Nanobody variants against the IDEAL domain-containing protein

The target is the IDEAL domain-containing protein from Bacillales, and the binder is a nanobody; residues in both are numbered sequentially along the chains shown.

Target sequence: MYDYVSVYSDQHYSKKIRTEVIEAFFVETLHFERTSRLKFSKMICGELVTAKGISANQNGNYAFDTLDDVKEINLIEIDIPQASTGQMEDEIEEIVYAIAKEFSWIVDLRE

Starting nanobody, the first template: QVQLQESGGGLVQAGGSLRLSCAASGNISSIFIMGWYRQAPGKEREFVAAILRRFLGSYADSVKGRFTISRDNAKNTVYLQMNSLKPEDTAVYYCASGGGDYWGQGTQVTVSS

Co-folded model of the target and the binder:
């Protein structure tokens, strides 16, 4: 079993940030590897942590078909591996904080 | 198996404060997200607040600025500080782990006007 953490732009998903800005931040600042457009991975404590950027509608819903044409995003999801540890979880929390602080976005821990 | 036990509920006048505690025991080493939910009579259970392992929390809009979630990992305890309480905050408050795998029995909070 695993969870994920979401970070999103605002209550109404109305602000968006360009894909190239998000990708540069993940690669250059957070030191993730970009595995494809708006998809990222990083080895943390021996486990692969993955993240993705998403363009969500005003209710936070999205149709995920392809990311090739996504020019702006308002939602990031970070997947938590099933074998997570306290040290890995601490590092993921710092990553979530860095995203929220950089973009003035909101952390979603519901569910 | 994890057991969650809430405490700190009670009767308080509007404008008052309460602090809820949720003590976790059992196989607790893997609990990443802890949170509080509440259910008023005749209503669906709703999210109140949740916290990651150390400091990052989320809040429902209805409680933001009035409630603060915190966590003491040495005591395996999560707290909900509730200030400026309103009659609308009256509910049974439940502690839960992320993903909904473990829930406490709930503690009653009643806010009188």
């Amino acid at each position: 079993m695993y969870d994920y953490v979401s970070v999103y732009s605002d209550q109404h998903y109305s602000k968006k940030i360009r894909t190239e800005v998000i990708e540069a931040f993940f690669v250059e600042t957070l030191h993730f590897e970009r595995t494809s457009r708006l998809k990222f991975s990083k080895m943390i404590c021996g486990e692969l942590v993955t993240a993705k950027g998403i363009s969500a509608n005003q209710n936070g819903n999205y149709a995920f078909d392809t990311l090739d044409d996504v020019k702006e995003i308002n939602l990031i999801e970070i997947d938590i591996p099933q074998a997570s540890t306290g040290q890995m979880e601490d590092e993921i929390e710092e990553i979530v904080y860095a995203i929220a602080k950089e973009f003035s976005w909101i952390v979603d821990l519901r569910e | 198996q994890v057991q969650l036990q809430e405490s700190g509920g009670g009767l308080v006048q509007a404008g008052g404060s309460l602090r809820l505690s949720c003590a976790a025991s059992g196989n607790i080493s893997s609990i990443f997200i802890m949170g509080w939910y509440r259910q008023a009579p005749g209503k669906e259970r709703e999210f109140v607040a949740a916290i990651l392992r150390r400091f990052l929390g989320s809040y429902a809009d209805s409680v933001k600025g009035r409630f603060t979630i915190s966590r003491d990992n040495a005591k395996n305890t999560v707290y909900l500080q509730m200030n400026s309480l309103k009659p609308e905050d009256t509910a049974v408050y439940y502690c839960a782990s992320g993903g909904g795998d473990y829930w406490g029995q709930g503690t009653q909070v009643t806010v009188s006007s």

Structures and outcomes here are computed, not measured: each complex was modelled, and its effect on binding was predicted by scoring the modelled interface.

Q: Take p.Phe55His + p.Leu56Lys, two neighbouring mutations in CDR2. What happens to predicted binding?

A: It is greatly reduced, and the template stays as it is. In the template, Phe55 packs against target Glu93 and Tyr97, and Leu56 against Glu93, Val96 and Tyr97; both backbones also hydrogen-bond to Glu93. The variant gives no pose reliable enough to read new contacts from. Perhaps two polar side chains are poor substitutes for greasy ones beside Val96 and Tyr97, even with acidic Glu93 near the new lysine.

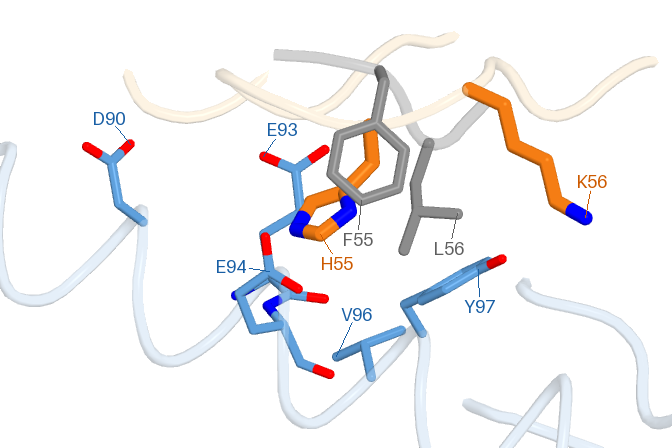
p.Phe55His + p.Leu56Lys laid onto the earlier design's pose, with the old side chains gray, the new ones orange and target residues Glu93, Val96 and Tyr97 among those in blue. Here and below, any dashes link polar atoms that lie close in one sampled model; the text counts only contacts that most of the models share.

Q: Now p.Ile33Trp + p.Phe55Leu, one mutation in CDR1 and one in CDR2. Does either change of size suit the site?

A: Together they are predicted to diminish binding severely, so neither is kept. Ile33 packs on target Leu109 in the template, while Phe55 covers Glu93 and Tyr97. The model does not settle on a trustworthy arrangement for the variant. Tryptophan may be too bulky beside Leu109, or leucine may miss the aromatic ring; the pair cannot tell us which matters more.

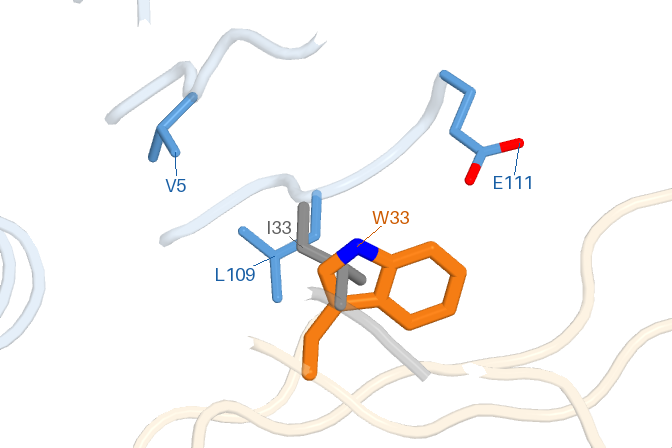
Close-up of p.Ile33Trp with target residues Val5, Leu109 and Glu111.

Q: What of p.Phe55Val + p.Leu56Tyr, which moves the aromatic ring one position along CDR2?

A: The variant ranks far lower in the predictions, and the template is unchanged. The starting contacts are again Phe55 on target Glu93 and Tyr97, and Leu56 on Glu93, Val96 and Tyr97. No dependable new contacts can be described. One inference is that valine is too small to replace phenylalanine, and that a ring at 56 does not make up for it.

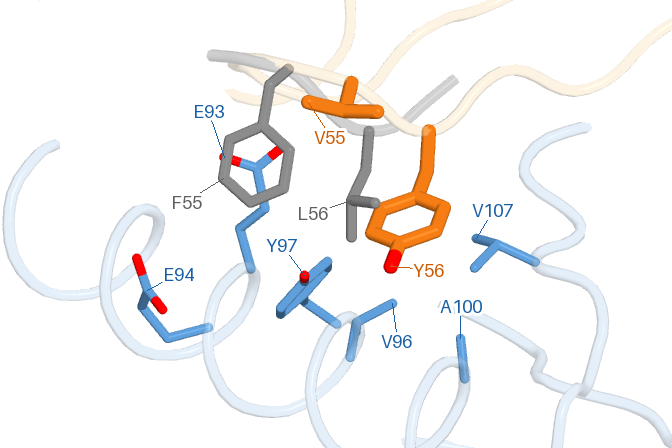
Close-up of p.Phe55Val + p.Leu56Tyr with target residues Glu93, Val96, Tyr97 and Val107 among those drawn.

Q: The target surface near Phe55 carries Glu93 and Glu94. How does p.Phe55Arg + p.Asp101Arg fare, with one arginine in CDR2 and another in CDR3?

A: It is predicted to destabilize the complex by a large margin, and both mutations are dropped. Phe55 had packed on target Glu93 and Tyr97, and Asp101 on Met1. The variant's pose is too uncertain to show whether either arginine finds an acidic partner. If position 55 is to blame, nearby opposite charge does not replace an aromatic surface there.

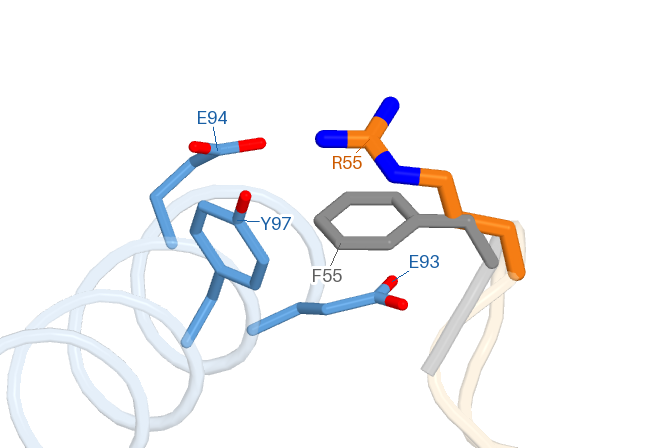
Close-up of p.Phe55Arg with target residues Glu93, Glu94 and Tyr97.

Q: Consider p.Ser30Trp + p.Arg54His, in CDR1 and CDR2. Can histidine stand in for arginine here?

A: Predicted binding is plainly reduced, though not as drastically as in the variants so far, and the template holds. Ser30 has no steady contact with the target. Arg54 has several: salt bridges with target Asp90 and Glu94, packing on Asp90, and a backbone hydrogen bond to Glu93. The new contacts are unresolved. Histidine is often uncharged, so weaker pairing with the acids is a possible reason, but the tryptophan may contribute too.

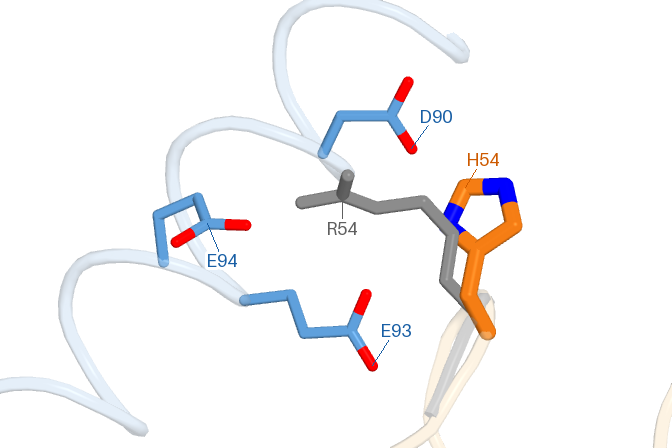
Close-up of p.Arg54His with target residues Asp90, Glu93 and Glu94.

Q: Next comes p.Phe32His + p.Gly57Arg, again split between CDR1 and CDR2. Does a polar ring work at position 32?

A: Predicted binding is about the same, so the template is retained without these mutations. Phe32 packs on target Ile80, Glu89 and Ile92. His32 gives up Ile92 but touches Asp3 and Ser84, and its side chain hydrogen-bonds to Ser84, Glu89 and the backbone of Gln82. Meanwhile the backbone bond from Arg53 to Glu93 disappears, and residue 57 only grazes Leu109 either way. Gained polar contacts may simply offset lost ones.

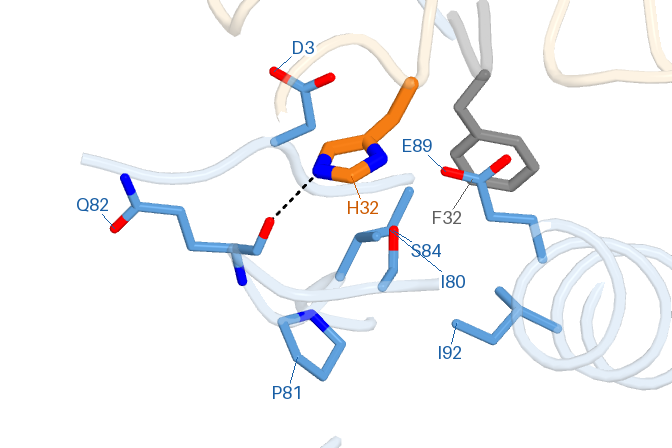
Close-up of p.Phe32His with target residues Asp3, Ile80, Gln82, Ser84, Glu89 and Ile92 among those drawn.

Q: And p.Leu56Ser + p.Gly98Asn, which shortens a CDR2 side chain and lengthens a CDR3 one?

A: The variant is predicted to bind much more weakly, and nothing carries forward. Leu56 offers a greasy surface to target Glu93, Val96 and Tyr97, whereas Gly98 makes only slight contact with Asp3 and Glu111. The modelled interface is not firm enough to compare in detail. Serine is small and polar, so lost packing at 56 is a reasonable suspicion, not a proven cause.

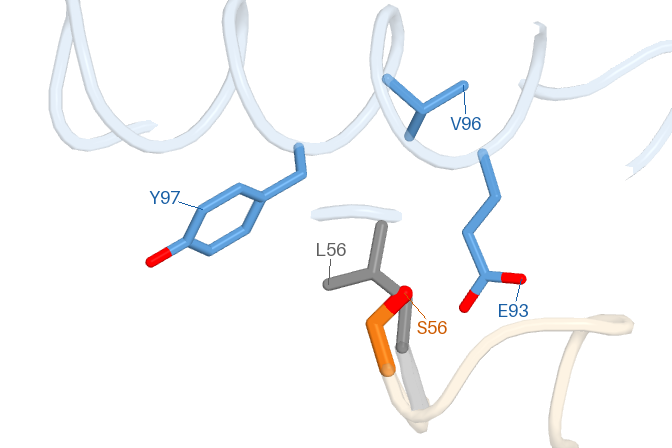
p.Leu56Ser laid onto the earlier design's pose, with target residues Glu93, Val96 and Tyr97.

Q: What does p.Phe55Leu + p.Ser58Pro do, with both mutations in CDR2?

A: It sharply lowers predicted binding, leaving the template in place. Phe55 packs on target Glu93 and Tyr97, while the side chain of Ser58 hydrogen-bonds to the backbones of Val107 and Leu109. The variant's contacts cannot be read with confidence. Proline's side chain cannot form such hydrogen bonds, which may add to the loss of the ring at 55.

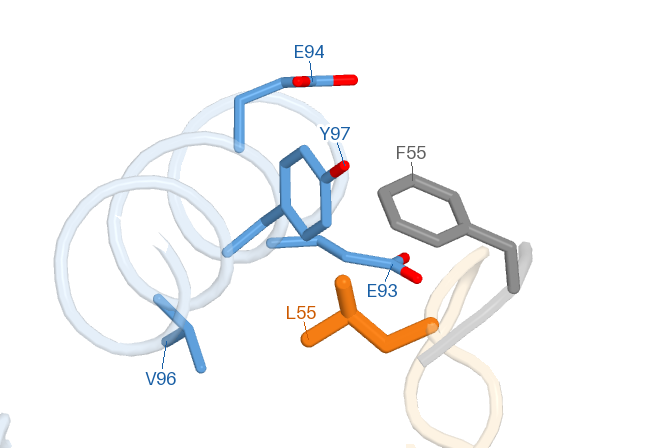
p.Phe55Leu laid onto the earlier design's pose, with target residues Glu93, Glu94, Val96 and Tyr97.

Q: Try p.Ile31Leu + p.Asp101Arg, a subtle CDR1 mutation with a charge reversal in CDR3. Is there any effect?

A: Yes, the variant is predicted to boost binding, and both mutations enter the template. The contacts hardly explain it: residue 31 has no steady target contact before or after, and residue 101 packs on target Met1 in both cases. Exchanging a negative charge for a positive one may suit a surface rich in acids. Since p.Asp101Arg appears here in a favorable pair, suspicion for the earlier loss alongside p.Phe55Arg shifts towards position 55.

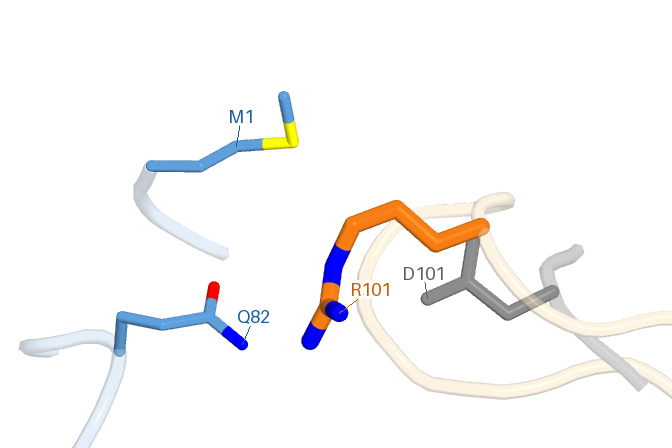
Close-up of p.Asp101Arg with target residues Met1 and Gln82.

Q: How does the new template take p.Ile33Phe + p.Leu52Arg, in CDR1 and CDR2?

A: Badly: the complex is predicted to be strongly destabilized, and the template stands. Ile33 packs on target Leu109, and Leu52 on both Leu109 and Glu93. No convincing pose emerges for the replacements. A charged arginine is probably unwelcome against Leu109, despite Glu93 close by, but the larger ring at 33 could also be at fault.

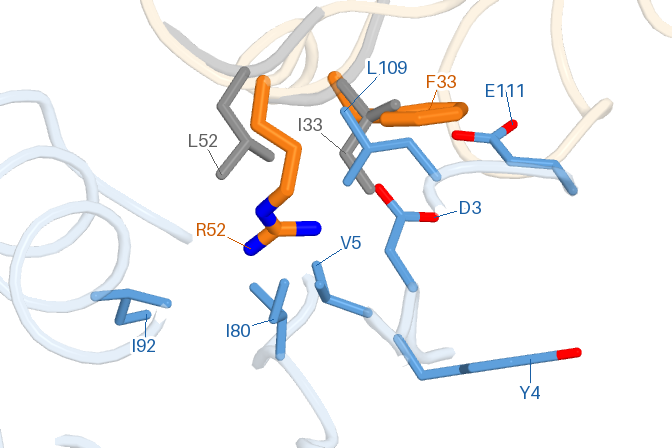
p.Ile33Phe + p.Leu52Arg laid onto the earlier design's pose, with target residues Val5, Ile80, Ile92 and Leu109 among those drawn.

Q: In p.Arg54Leu + p.Ser58Asp, CDR2 loses a positive charge and gains a negative one. What should that do beside this target?

A: The pair is predicted to stabilize the complex, and the template takes up both. Leu54 loses the salt bridge with target Glu94, yet packs on Asp90, Glu93 and Glu94 and keeps its backbone hydrogen bond to Glu93. Asp58 gives up Ser58's side-chain bond to the backbone of Leu109 but forms a salt bridge with Arg110. That opposite-charge pairing plausibly helps, though the two effects are not separated.

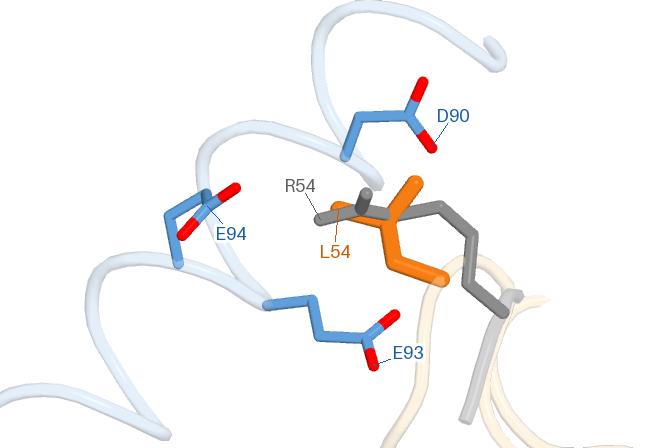
Close-up of p.Arg54Leu with target residues Asp90, Glu93 and Glu94.

Q: Suppose CDR2 now receives p.Leu52His + p.Asp58Phe. Can an aromatic ring replace the acid at 58?

A: Predicted binding falls steeply, and the template keeps Leu52 and Asp58. Leu52 packs on target Glu93 and Leu109; Asp58 packs on Leu109 and pairs with Arg110. The variant's own contacts remain unclear. Phenylalanine has no charge to offer Arg110, and histidine is more polar than leucine, so either mutation could be costly.

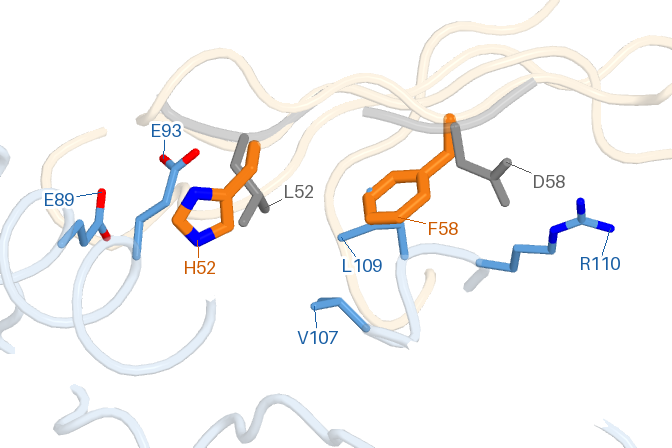
p.Leu52His + p.Asp58Phe laid onto the earlier design's pose, with target residues Glu93, Leu109 and Arg110 among those drawn.

Q: What follows from p.Ser30Ala + p.Phe32Ser, two reductions in CDR1?

A: This variant ranks far lower by prediction, so the template does not change. Ser30 only skims target Asp3, Ser84 and Glu89, but Phe32 now packs on Val5, Ile80, Glu89, Ile92 and Glu93. The replacement contacts cannot be trusted. Losing the large aromatic surface at 32 is the likelier explanation, although the pair does not isolate it.

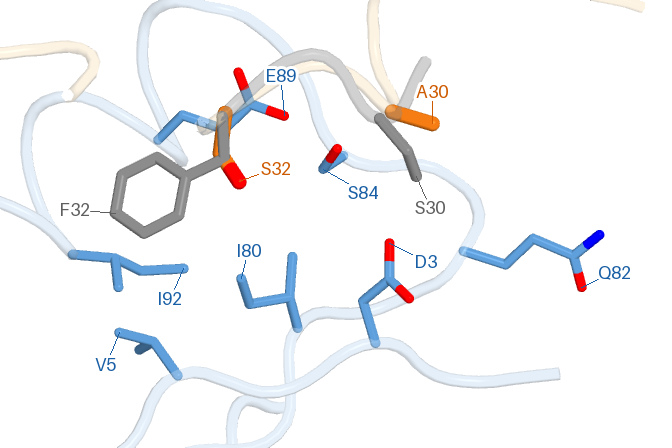
p.Ser30Ala + p.Phe32Ser laid onto the earlier design's pose, with target residues Val5, Ile80, Glu89 and Ile92 among those drawn.

Q: Consider p.Ser30Gly + p.Gly99Phe, removing a side chain in CDR1 and adding one in CDR3. Which way does this go?

A: Predicted binding is improved, and both mutations join the template. Gly30 forms a backbone-to-backbone hydrogen bond with target Ser84. Phe99 packs on Asp3 and Val5, where Gly99 had only brushed Asp3 and Glu111. Phe55 regains packing on Glu93, while Phe32 loses it. The added aromatic surface against Val5 is a plausible benefit, but credit belongs to the pair.

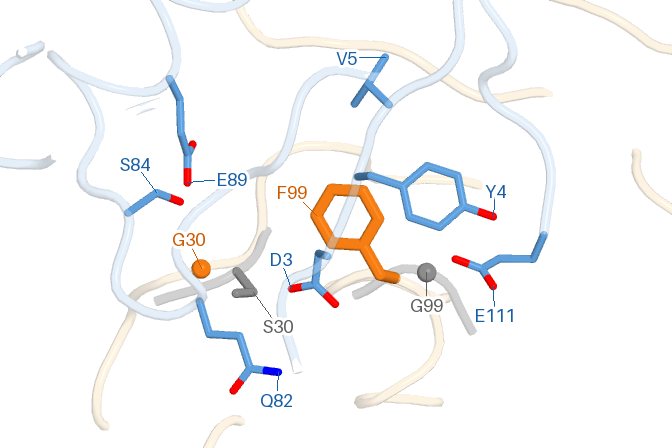
Close-up of p.Ser30Gly + p.Gly99Phe with target residues Asp3, Val5, Ser84 and Glu89 among those drawn.

Q: Does position 30 accept a charge, as in p.Gly30Glu + p.Gly57Trp?

A: The variant is predicted to diminish binding greatly, and Gly30 and Gly57 remain. Glu30 has no steady target contact, so the backbone bond to Ser84 is gone; Leu54 also stops packing on Glu94. Trp57 still barely reaches Leu109 despite its size. Repulsion between Glu30 and nearby Glu89 is possible, but these modest contact changes do not fully account for so large a drop.

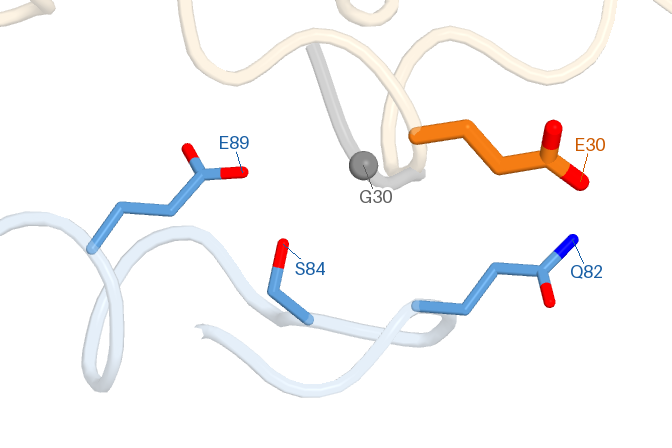
Close-up of p.Gly30Glu with target residues Gln82, Ser84 and Glu89.

Q: And an uncharged polar residue there, in p.Gly30Asn + p.Phe55His?

A: Predicted binding again drops heavily, and the template is kept. Gly30 contributes its backbone bond to target Ser84, and Phe55 packs on Glu93, Glu94 and Tyr97. The new interface is not modelled reliably. Swapping Phe55 for smaller, more polar histidine is one likely cost; the share due to asparagine is unknown.

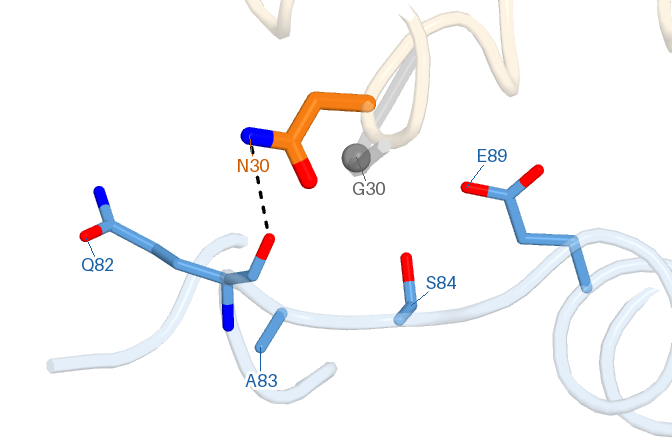
Close-up of p.Gly30Asn with target residues Gln82, Ala83, Ser84 and Glu89.

The best design overall is therefore the template carrying p.Ser30Gly, p.Ile31Leu, p.Arg54Leu, p.Ser58Asp, p.Gly99Phe and p.Asp101Arg. It is predicted to bind far better than the starting nanobody, through a confidently modelled interface in which Arg101 now forms a salt bridge with target Asp3.

Final sequence: QVQLQESGGGLVQAGGSLRLSCAASGNISGLFIMGWYRQAPGKEREFVAAILRLFLGDYADSVKGRFTISRDNAKNTVYLQMNSLKPEDTAVYYCASGFGRYWGQGTQVTVSS

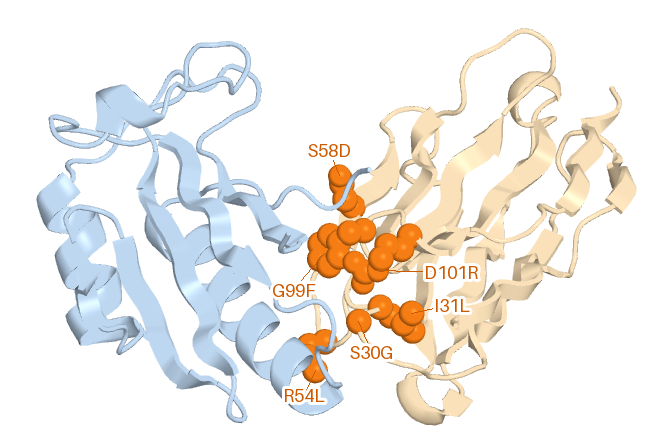
The whole final complex, with the target pale blue, the binder pale orange and the side chains that differ from the start shown as orange spheres.

What does this target want from a binder? The predictions favor a greasy CDR2 centre. Keep phenylalanine at 55, facing Glu93 and Tyr97: histidine, leucine, valine and arginine all appear only in variants that fall far behind. Keep leucine at 56, where lysine, tyrosine and serine fare no better, and at 52, where arginine and histidine do not help. Isoleucine at 33 is preferable to the larger rings tried. All these losses come from paired mutations, so the blame at each position is probable, not proven.

Position 32 favors a ring able to reach Ile80 and Glu89: histidine roughly matches phenylalanine, while serine appears in a heavy loss. At 54, leucine does well without arginine's charge. At 58, an acid suits Arg110; proline and phenylalanine look like choices to avoid. Glycine at 30, phenylalanine at 99 and arginine at 101 all belong to favorable pairs, so their separate worth is unsettled. Arg53, which pairs with Asp90, was never varied; keeping it is sensible but untested.